Stepwise redesign of an antibody Fv against an AraC family regulator

The target is an AraC family transcriptional regulator from Paracoccus siganidrum, and the sequence below may be one domain of it. Proteins of this family typically bind DNA through helix-turn-helix motifs.

Target sequence: MSAQFKQCFGVSIFGYLRRRRLEAARELLRREDDSVARIGYRVGFDSPAAFSTAYKRQFGHSPSQETRLAPLRR

The site combines helical residues (R26, L29, R30, V36, K56 to F59, S64, Q65, T67) with loop residues (E32 to S35, G60 to S62, R68 to L72). It is therefore mixed in character: basic side chains at R26, R30, K56, R57 and R68, a polar stretch around S62, S64 and Q65, and a greasy patch at L69, A70 and L72.

The binder is an antibody Fv with a heavy chain (HC) and a light chain (LC), each numbered sequentially from its first residue. Binder residues carry a chain label; residues without one belong to the target.

Starting binder, HC then LC: VH: EVQLVQSGAEVKKPGESLRISCKGSGYTDDTGYVEWVRQMPGKGLEWMGDINLLTSETNYSPSFQGHVTISADKSISTAYLQWSSLKASDTAMYYCAREDDDIDLVLAYWGQGTLVTVSS VL: DIVMTQTPLSLPVTPGEPASISCKSSQSLFNKKVNKQELTWYLQKPGQSPQLLIYWGSNRYSGVPDRFSGSGSGTDFTLKISRVEAEDVGVYYCQNDLYLPLTFGQGTKLEIK

Structures and binding outcomes alike are computed: models generate each interface, and scoring those models gives the predicted effect. Nothing here is measured. Each step applies its swaps to the template, meaning the best design so far.

Step 1 combines HC T31Y + LC L100N. In the template, HC T31 in CDR-H1 rests against G60, while LC L100 in CDR-L3 covers R68 and pairs backbone to backbone with L69. The double swap, compared with the template, is predicted to produce looser binding, so the template stays. Neither new residue settles into a reliable modelled position. A polar asparagine probably suits the greasy surroundings of L69 less well than leucine, but the pair cannot be separated.

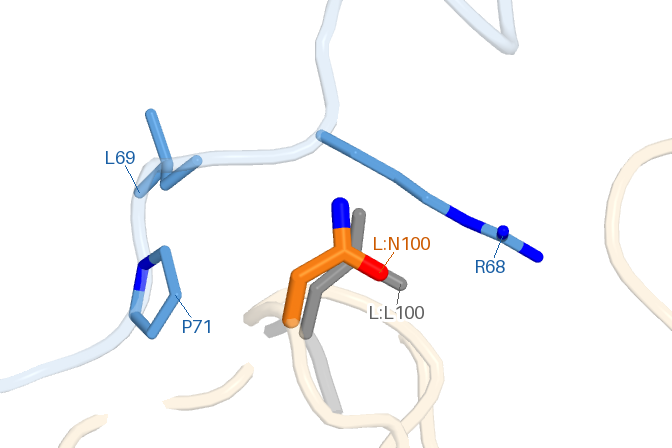
Close-up of LC L100N near R68, L69 and P71, with the old side chain in gray, the new one in orange and target residues in blue. Dashes in these pictures mark polar contacts in a single prediction; some don't hold up in repeat predictions, and the text doesn't count them.

Step 2 combines HC Y33L + HC L54Y. HC Y33 in CDR-H1 lies against H61 and Q65, and HC L54 in CDR-H2 against G60. This variant is expected to keep the affinity of the template, which is left unchanged. HC L33 still meets Q65 but no longer H61, and HC Y54 still covers G60. The largely preserved contacts may explain the even result.

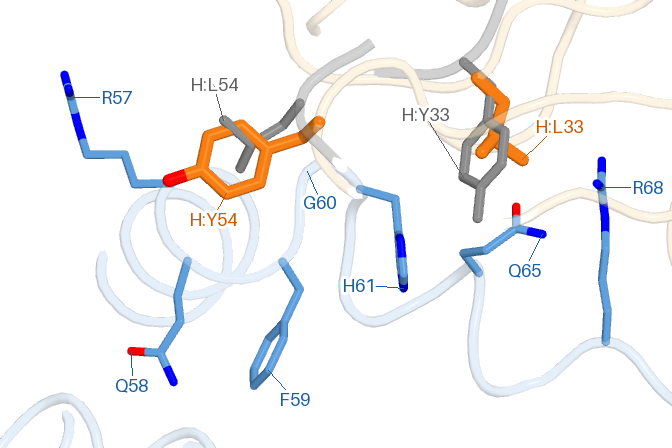
Close-up of HC L54Y and HC Y33L, with R57, Q58, F59, G60, H61, Q65 and R68.

Step 3 combines HC T31I + LC V34T. HC T31 touches G60, and LC V34 in CDR-L1 leans on V36. Binding with these swaps improves in the prediction, and both are carried forward. HC I31 now reaches K56 as well as G60, while LC T34 exchanges V36 for S64. Isoleucine is larger and more apolar than threonine, which may help it cover the carbon chain of K56; what LC T34 contributes is unresolved.

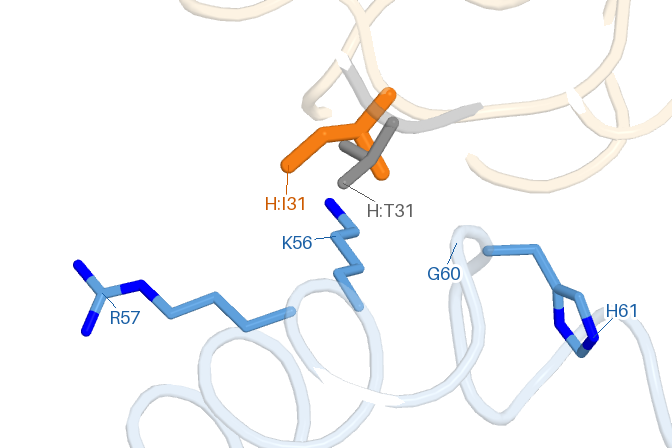
Close-up of HC T31I, with K56, R57, G60 and H61.

Step 4 combines HC E99Q + LC Y99F. HC E99 in CDR-H3 only grazes Q65, and LC Y99 in CDR-L3 rests on L69. The predicted effect on binding is favorable, and both swaps enter the template. HC Q99 now hydrogen bonds to Q65, LC F99 spreads over L69, A70 and P71, and the unchanged HC D104 gains a hydrogen bond to S62. A neutral amide plausibly pairs better with the amide of Q65, and a ring without a hydroxyl suits an apolar patch, though the two effects arrive together.

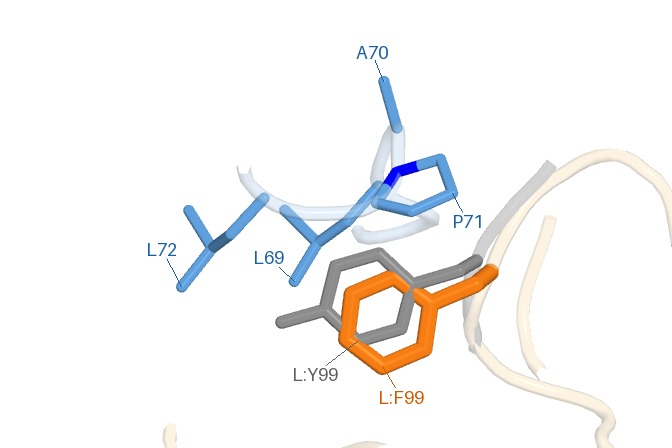
Close-up of LC Y99F, with L69, A70, P71 and L72.

Step 5 combines HC L105I + LC L98I. HC L105 in CDR-H3 covers S64, Q65 and R68, and its backbone hydrogen bonds to R68. LC L98 in CDR-L3 rests on L69 and pairs with it backbone to backbone. Our model suggests that this pair strongly hinders recognition of the target, and the template stays. HC I105 keeps no lasting contact, LC I98 merely brushes T67 and R68, and LC F99 loses L69. New hydrogen bonds from HC Y33 and HC N52 to H61 do not compensate. The branched shape of isoleucine may fit poorly where leucine sits.

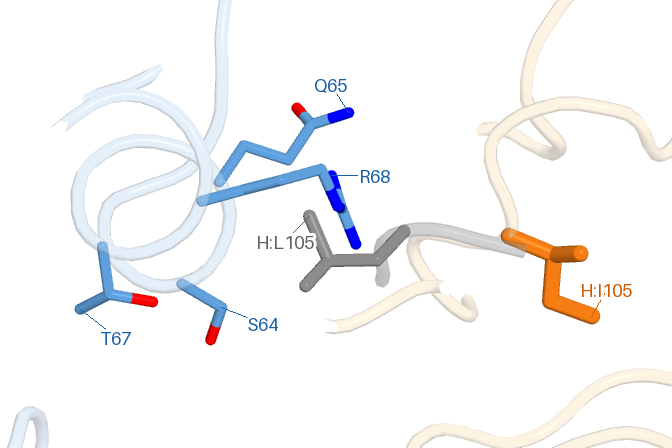
Close-up of HC L105I, with S64, Q65, T67 and R68.

Step 6 combines HC G32R + HC Y33N + HC D102G + LC K36I. HC G32 pairs backbone to backbone with G60, HC Y33 lies against H61 and Q65, and neither HC D102 nor LC K36 has a steady target contact. Compared with the template, the four swaps are predicted to produce tighter binding, and all are carried forward. HC R32 keeps the backbone pairing and adds side-chain contact with G60. HC N33 hydrogen bonds to H61, as does HC N52, and HC D30 now meets K56 and R57. Some contacts with G60 and a backbone bond from HC D101 to K56 disappear. Asparagine's polarity suits H61, but no single swap can take the credit, and LC I36 still touches nothing.

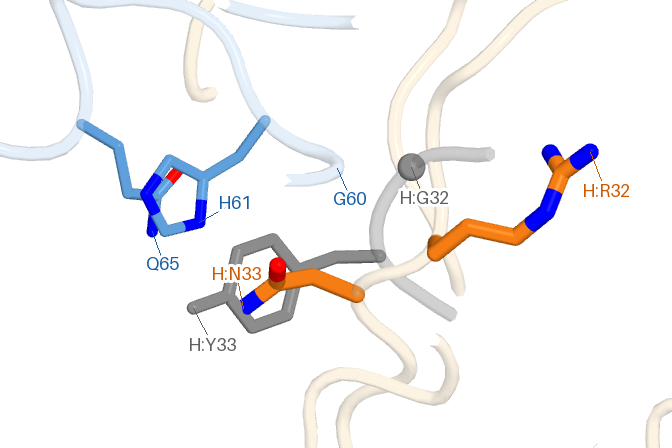
Close-up of HC Y33N and HC G32R, with G60, H61 and Q65.

Step 7 combines HC D104E + LC L102E. HC D104 hydrogen bonds to S62 and S64 and lies against S64, while LC L102 covers R68. The variant is expected to lose much of its affinity for the target, and the template stays. HC E104 keeps S62 but not the hydrogen bond to S64, and LC E102 forms a salt bridge with R68. Meanwhile HC Q99 loses its bond to Q65, and HC L105 loses S64 and its backbone bond to R68. The added length of glutamate may disturb neighboring CDR-H3 contacts; the new salt bridge evidently does not make up for the losses.

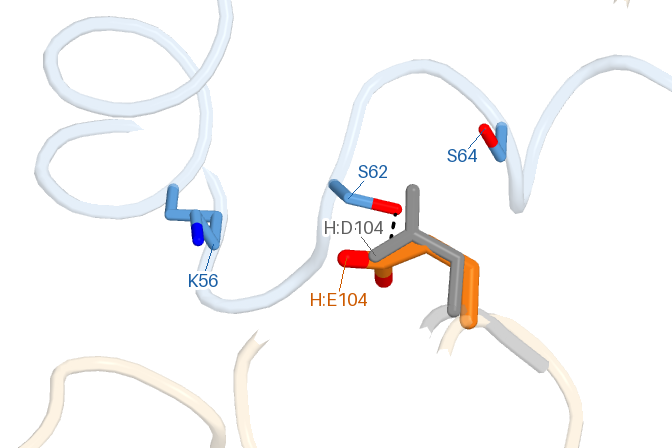
Close-up of HC D104E, with K56, S62 and S64.

Step 8 combines HC L54M + HC L105D + LC Q27L + LC L98P. In the template HC L54 rests on F59, HC L105 covers S64, Q65 and R68, LC Q27 in CDR-L1 just reaches L72, and LC L98 pairs with L69. Binding with this set worsens greatly in the prediction, and the template is retained. None of the four new residues has a dependable modelled placement. Proline's restricted backbone may be ill suited to the pairing with L69, but four simultaneous swaps leave the cause open.

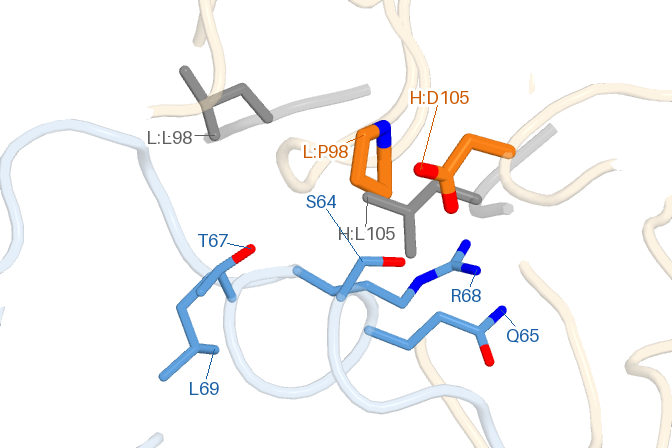
Close-up of HC L105D and LC L98P, with S64, Q65, T67, R68 and L69.

Step 9 combines HC R32P + HC D104S. HC R32 holds G60 through backbone and side chain, and HC D104 hydrogen bonds to S62 and S64. The predicted effect on binding is strongly detrimental, so the template stays. HC P32 loses G60, HC S104 makes only passing contact with the two serines, and HC N33 gives up H61. HC L54 moves from F59 to G60. Serine is smaller than aspartate and uncharged, which may leave it a weaker partner for S62 and S64.

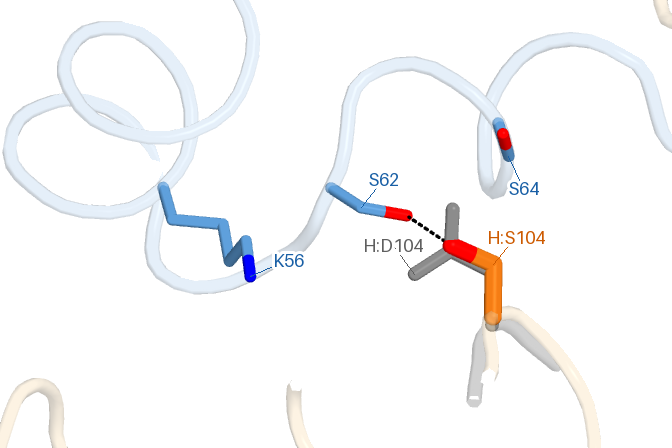
Close-up of HC D104S, with K56, S62 and S64.

Step 10 combines HC I31Q + HC L105D. HC I31 lies along K56, and HC L105 covers S64, Q65 and R68. Our model suggests that the pair severely hinders recognition of the target, and the template is unchanged. HC Q31 only skims G60 and H61. HC D105 gains a hydrogen bond to S64 and a salt bridge with R68, yet the prediction is still much weaker. Opposite charges alone seem not to replace leucine's apolar cover.

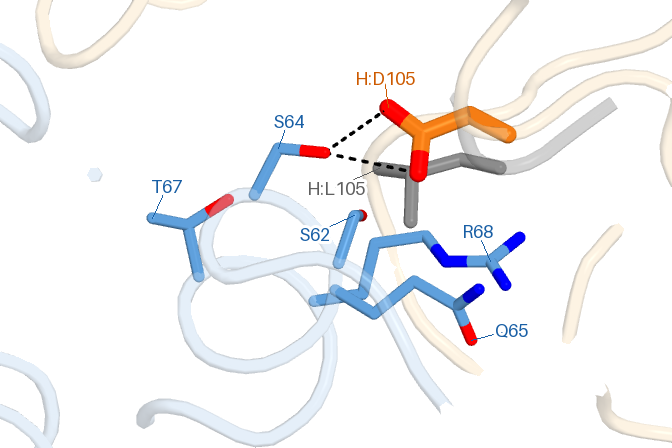
Close-up of HC L105D, with S62, S64, Q65, T67 and R68.

Step 11 combines HC D30R + HC T55G + HC L105K + LC L102M. HC D30 meets K56 and R57, HC T55 in CDR-H2 lightly touches F59, HC L105 covers S64, Q65 and R68, and LC L102 rests on R68. Compared with the template, this set is predicted to produce far looser binding, and it is not adopted. The model places none of the new residues with confidence. Arginine beside K56 and R57, and lysine beside R68, would bring like charges together, a likely penalty.

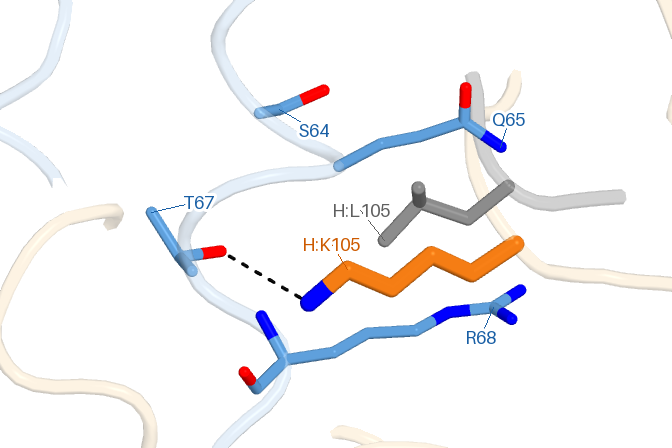
Close-up of HC L105K, with S64, Q65, T67 and R68.

Step 12 combines HC Q99E + LC F99Y, restoring the starting residues at both positions. HC Q99 hydrogen bonds to Q65, and LC F99 rests on L69. The variant is expected to lose a great deal of affinity, and the template stays. HC E99 has no lasting contact, and HC N33 loses H61, whereas LC Y99 still covers L69. The lost amide pairing with Q65 is the clearest local change, though the phenylalanine may matter too.

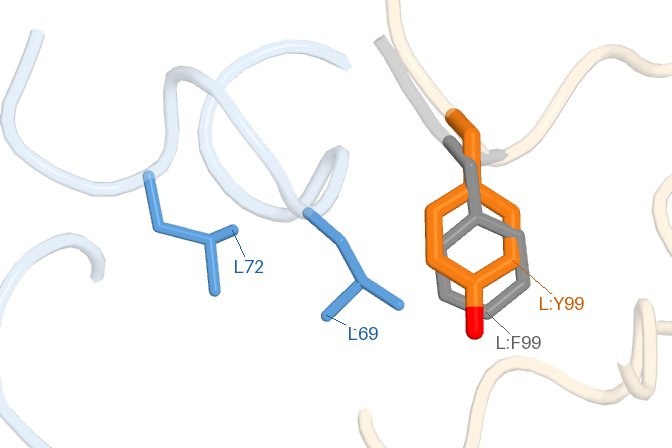
Close-up of LC F99Y, with L69 and L72.

Step 13 combines HC D30N + LC N31Y + LC T34P + LC F99I. HC D30 meets K56 and R57, LC N31 hydrogen bonds to T67, LC T34 loosely approaches V36, S64 and T67, and LC F99 covers L69. Binding with these swaps worsens sharply in the prediction, and the template is kept. No new residue is placed reliably. Losing the negative charge of HC D30 beside two basic residues is one plausible cost among several.

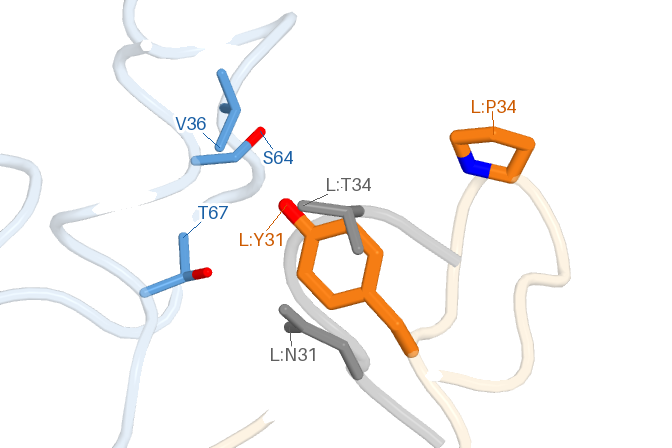
LC N31Y and LC T34P laid onto the earlier design's pose, with V36, S64 and T67.

Step 14 combines HC N52Y + HC Q99L. HC N52 in CDR-H2 hydrogen bonds through its side chain to the backbone of F59 and also to H61, while HC Q99 bonds to Q65. The predicted effect on binding is highly detrimental, and neither swap is kept. Both new residues lack a trustworthy position. Leucine cannot replace the side-chain hydrogen bond of glutamine, and tyrosine is much bulkier than asparagine.

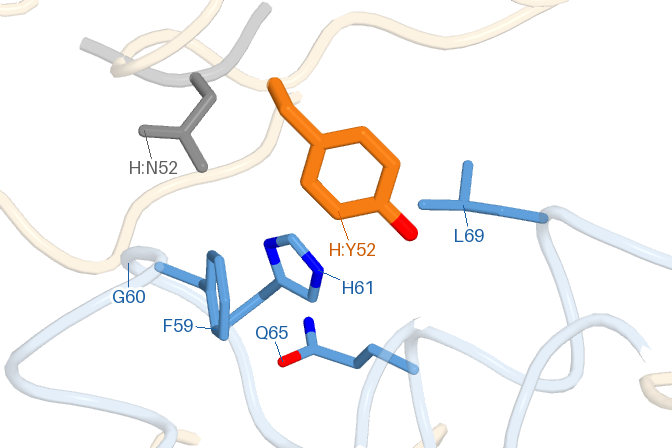
Close-up of HC N52Y, with F59, G60, H61, Q65 and L69.

Step 15 combines HC L105I + LC D97L. HC L105 covers S64, Q65 and R68, and the backbone of LC D97 in CDR-L3 hydrogen bonds to R68. Our model suggests that the two swaps greatly hinder recognition of the target, and the template stays. HC I105 retains only Q65, and LC L97 scarcely meets R68. New contacts from HC D101 to K56 and HC D104 to S62 do not rescue the prediction. Weaker engagement of R68 from both chains is the likely reason.

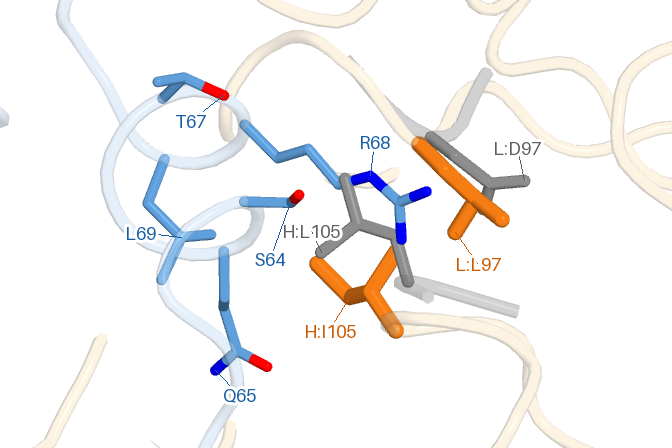
Close-up of HC L105I and LC D97L, with S64, Q65, T67, R68 and L69.

Step 16 combines HC Q99I + HC L105S. HC Q99 hydrogen bonds to Q65, and HC L105 covers S64, Q65 and R68. Compared with the template, the pair is predicted to produce far looser binding, and it is set aside. HC I99 touches Q65 without the hydrogen bond, and HC S105 only grazes its former partners. On the light chain, L98 and L100 lose their backbone pairing with L69, and F99 loses its contact there. Serine is probably too small to fill leucine's place.

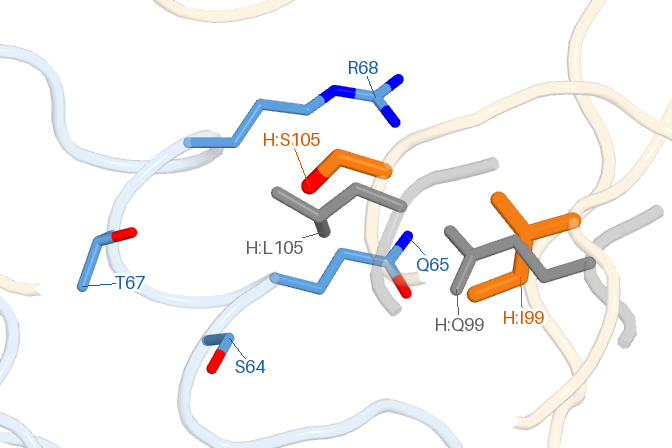
Close-up of HC L105S and HC Q99I, with S64, Q65, T67 and R68.

Step 17 combines HC N52W + LC D97Q. HC N52 hydrogen bonds to F59's backbone and to H61, and the backbone of LC D97 bonds to R68. The variant is expected to lose affinity by a wide margin, and the template remains. Neither new residue finds a reliable modelled position. Tryptophan is far larger than asparagine and lacks its amide, a plausible reason for the loss.

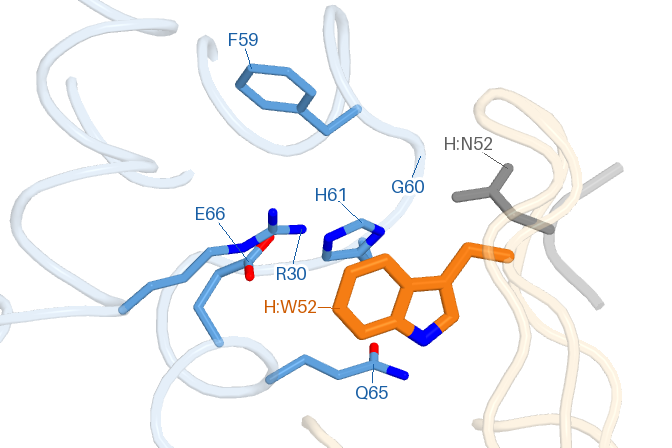
Close-up of HC N52W, with R30, F59, G60, H61, Q65 and E66.

The best design overall is therefore the template established at step 6, predicted to bind far better than the starting design. It carries HC T31I + G32R + Y33N + E99Q + D102G and LC V34T + K36I + Y99F.

Best binder, HC then LC: VH: EVQLVQSGAEVKKPGESLRISCKGSGYTDDIRNVEWVRQMPGKGLEWMGDINLLTSETNYSPSFQGHVTISADKSISTAYLQWSSLKASDTAMYYCARQDDGIDLVLAYWGQGTLVTVSS VL: DIVMTQTPLSLPVTPGEPASISCKSSQSLFNKKTNIQELTWYLQKPGQSPQLLIYWGSNRYSGVPDRFSGSGSGTDFTLKISRVEAEDVGVYYCQNDLFLPLTFGQGTKLEIK

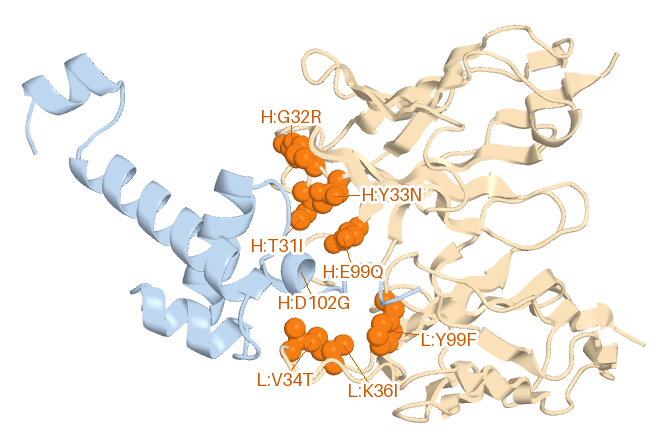
The whole final complex, with the target pale blue, the binder pale orange and the side chains that differ from the start as orange spheres.

Every step joins at least two swaps, so what follows is what the predictions favor, not proof for any one residue. At the center, HC 105 favors leucine: isoleucine, aspartate, lysine and serine all appear only in much weaker variants, even when aspartate gains a salt bridge with R68. Beside it, HC 104 favors aspartate facing S62 and S64, over both glutamate and serine. HC 99 favors glutamine, which can hydrogen bond to Q65; glutamate, leucine and isoleucine all accompany large predicted losses.

Around K56 and R57, the predictions favor an acid at HC 30 and an apolar isoleucine at HC 31. HC 52 favors a compact asparagine for F59 and H61, with bulky aromatics best avoided. HC 33 is more tolerant, since leucine holds even and asparagine arrives with a gain. HC E57, which bridges R26 and R30, is never varied, but its charge suits them.

On the light chain, L98, F99 and L100 together cover the greasy patch around L69. Proline or isoleucine at 98 and asparagine at 100 occur only in weaker variants. Aspartate at 97 and leucine at 102, both near R68, also look worth keeping, as does K33, untested but well connected around L29 to V36. Overall, this target appears to want apolar cover over L69 and R68, precise polar partners for S62, S64, Q65 and H61, and acids near its basic residues. New positive charge there, oversized side chains at HC 52, and a salt bridge bought at the cost of leucine packing are the things to avoid.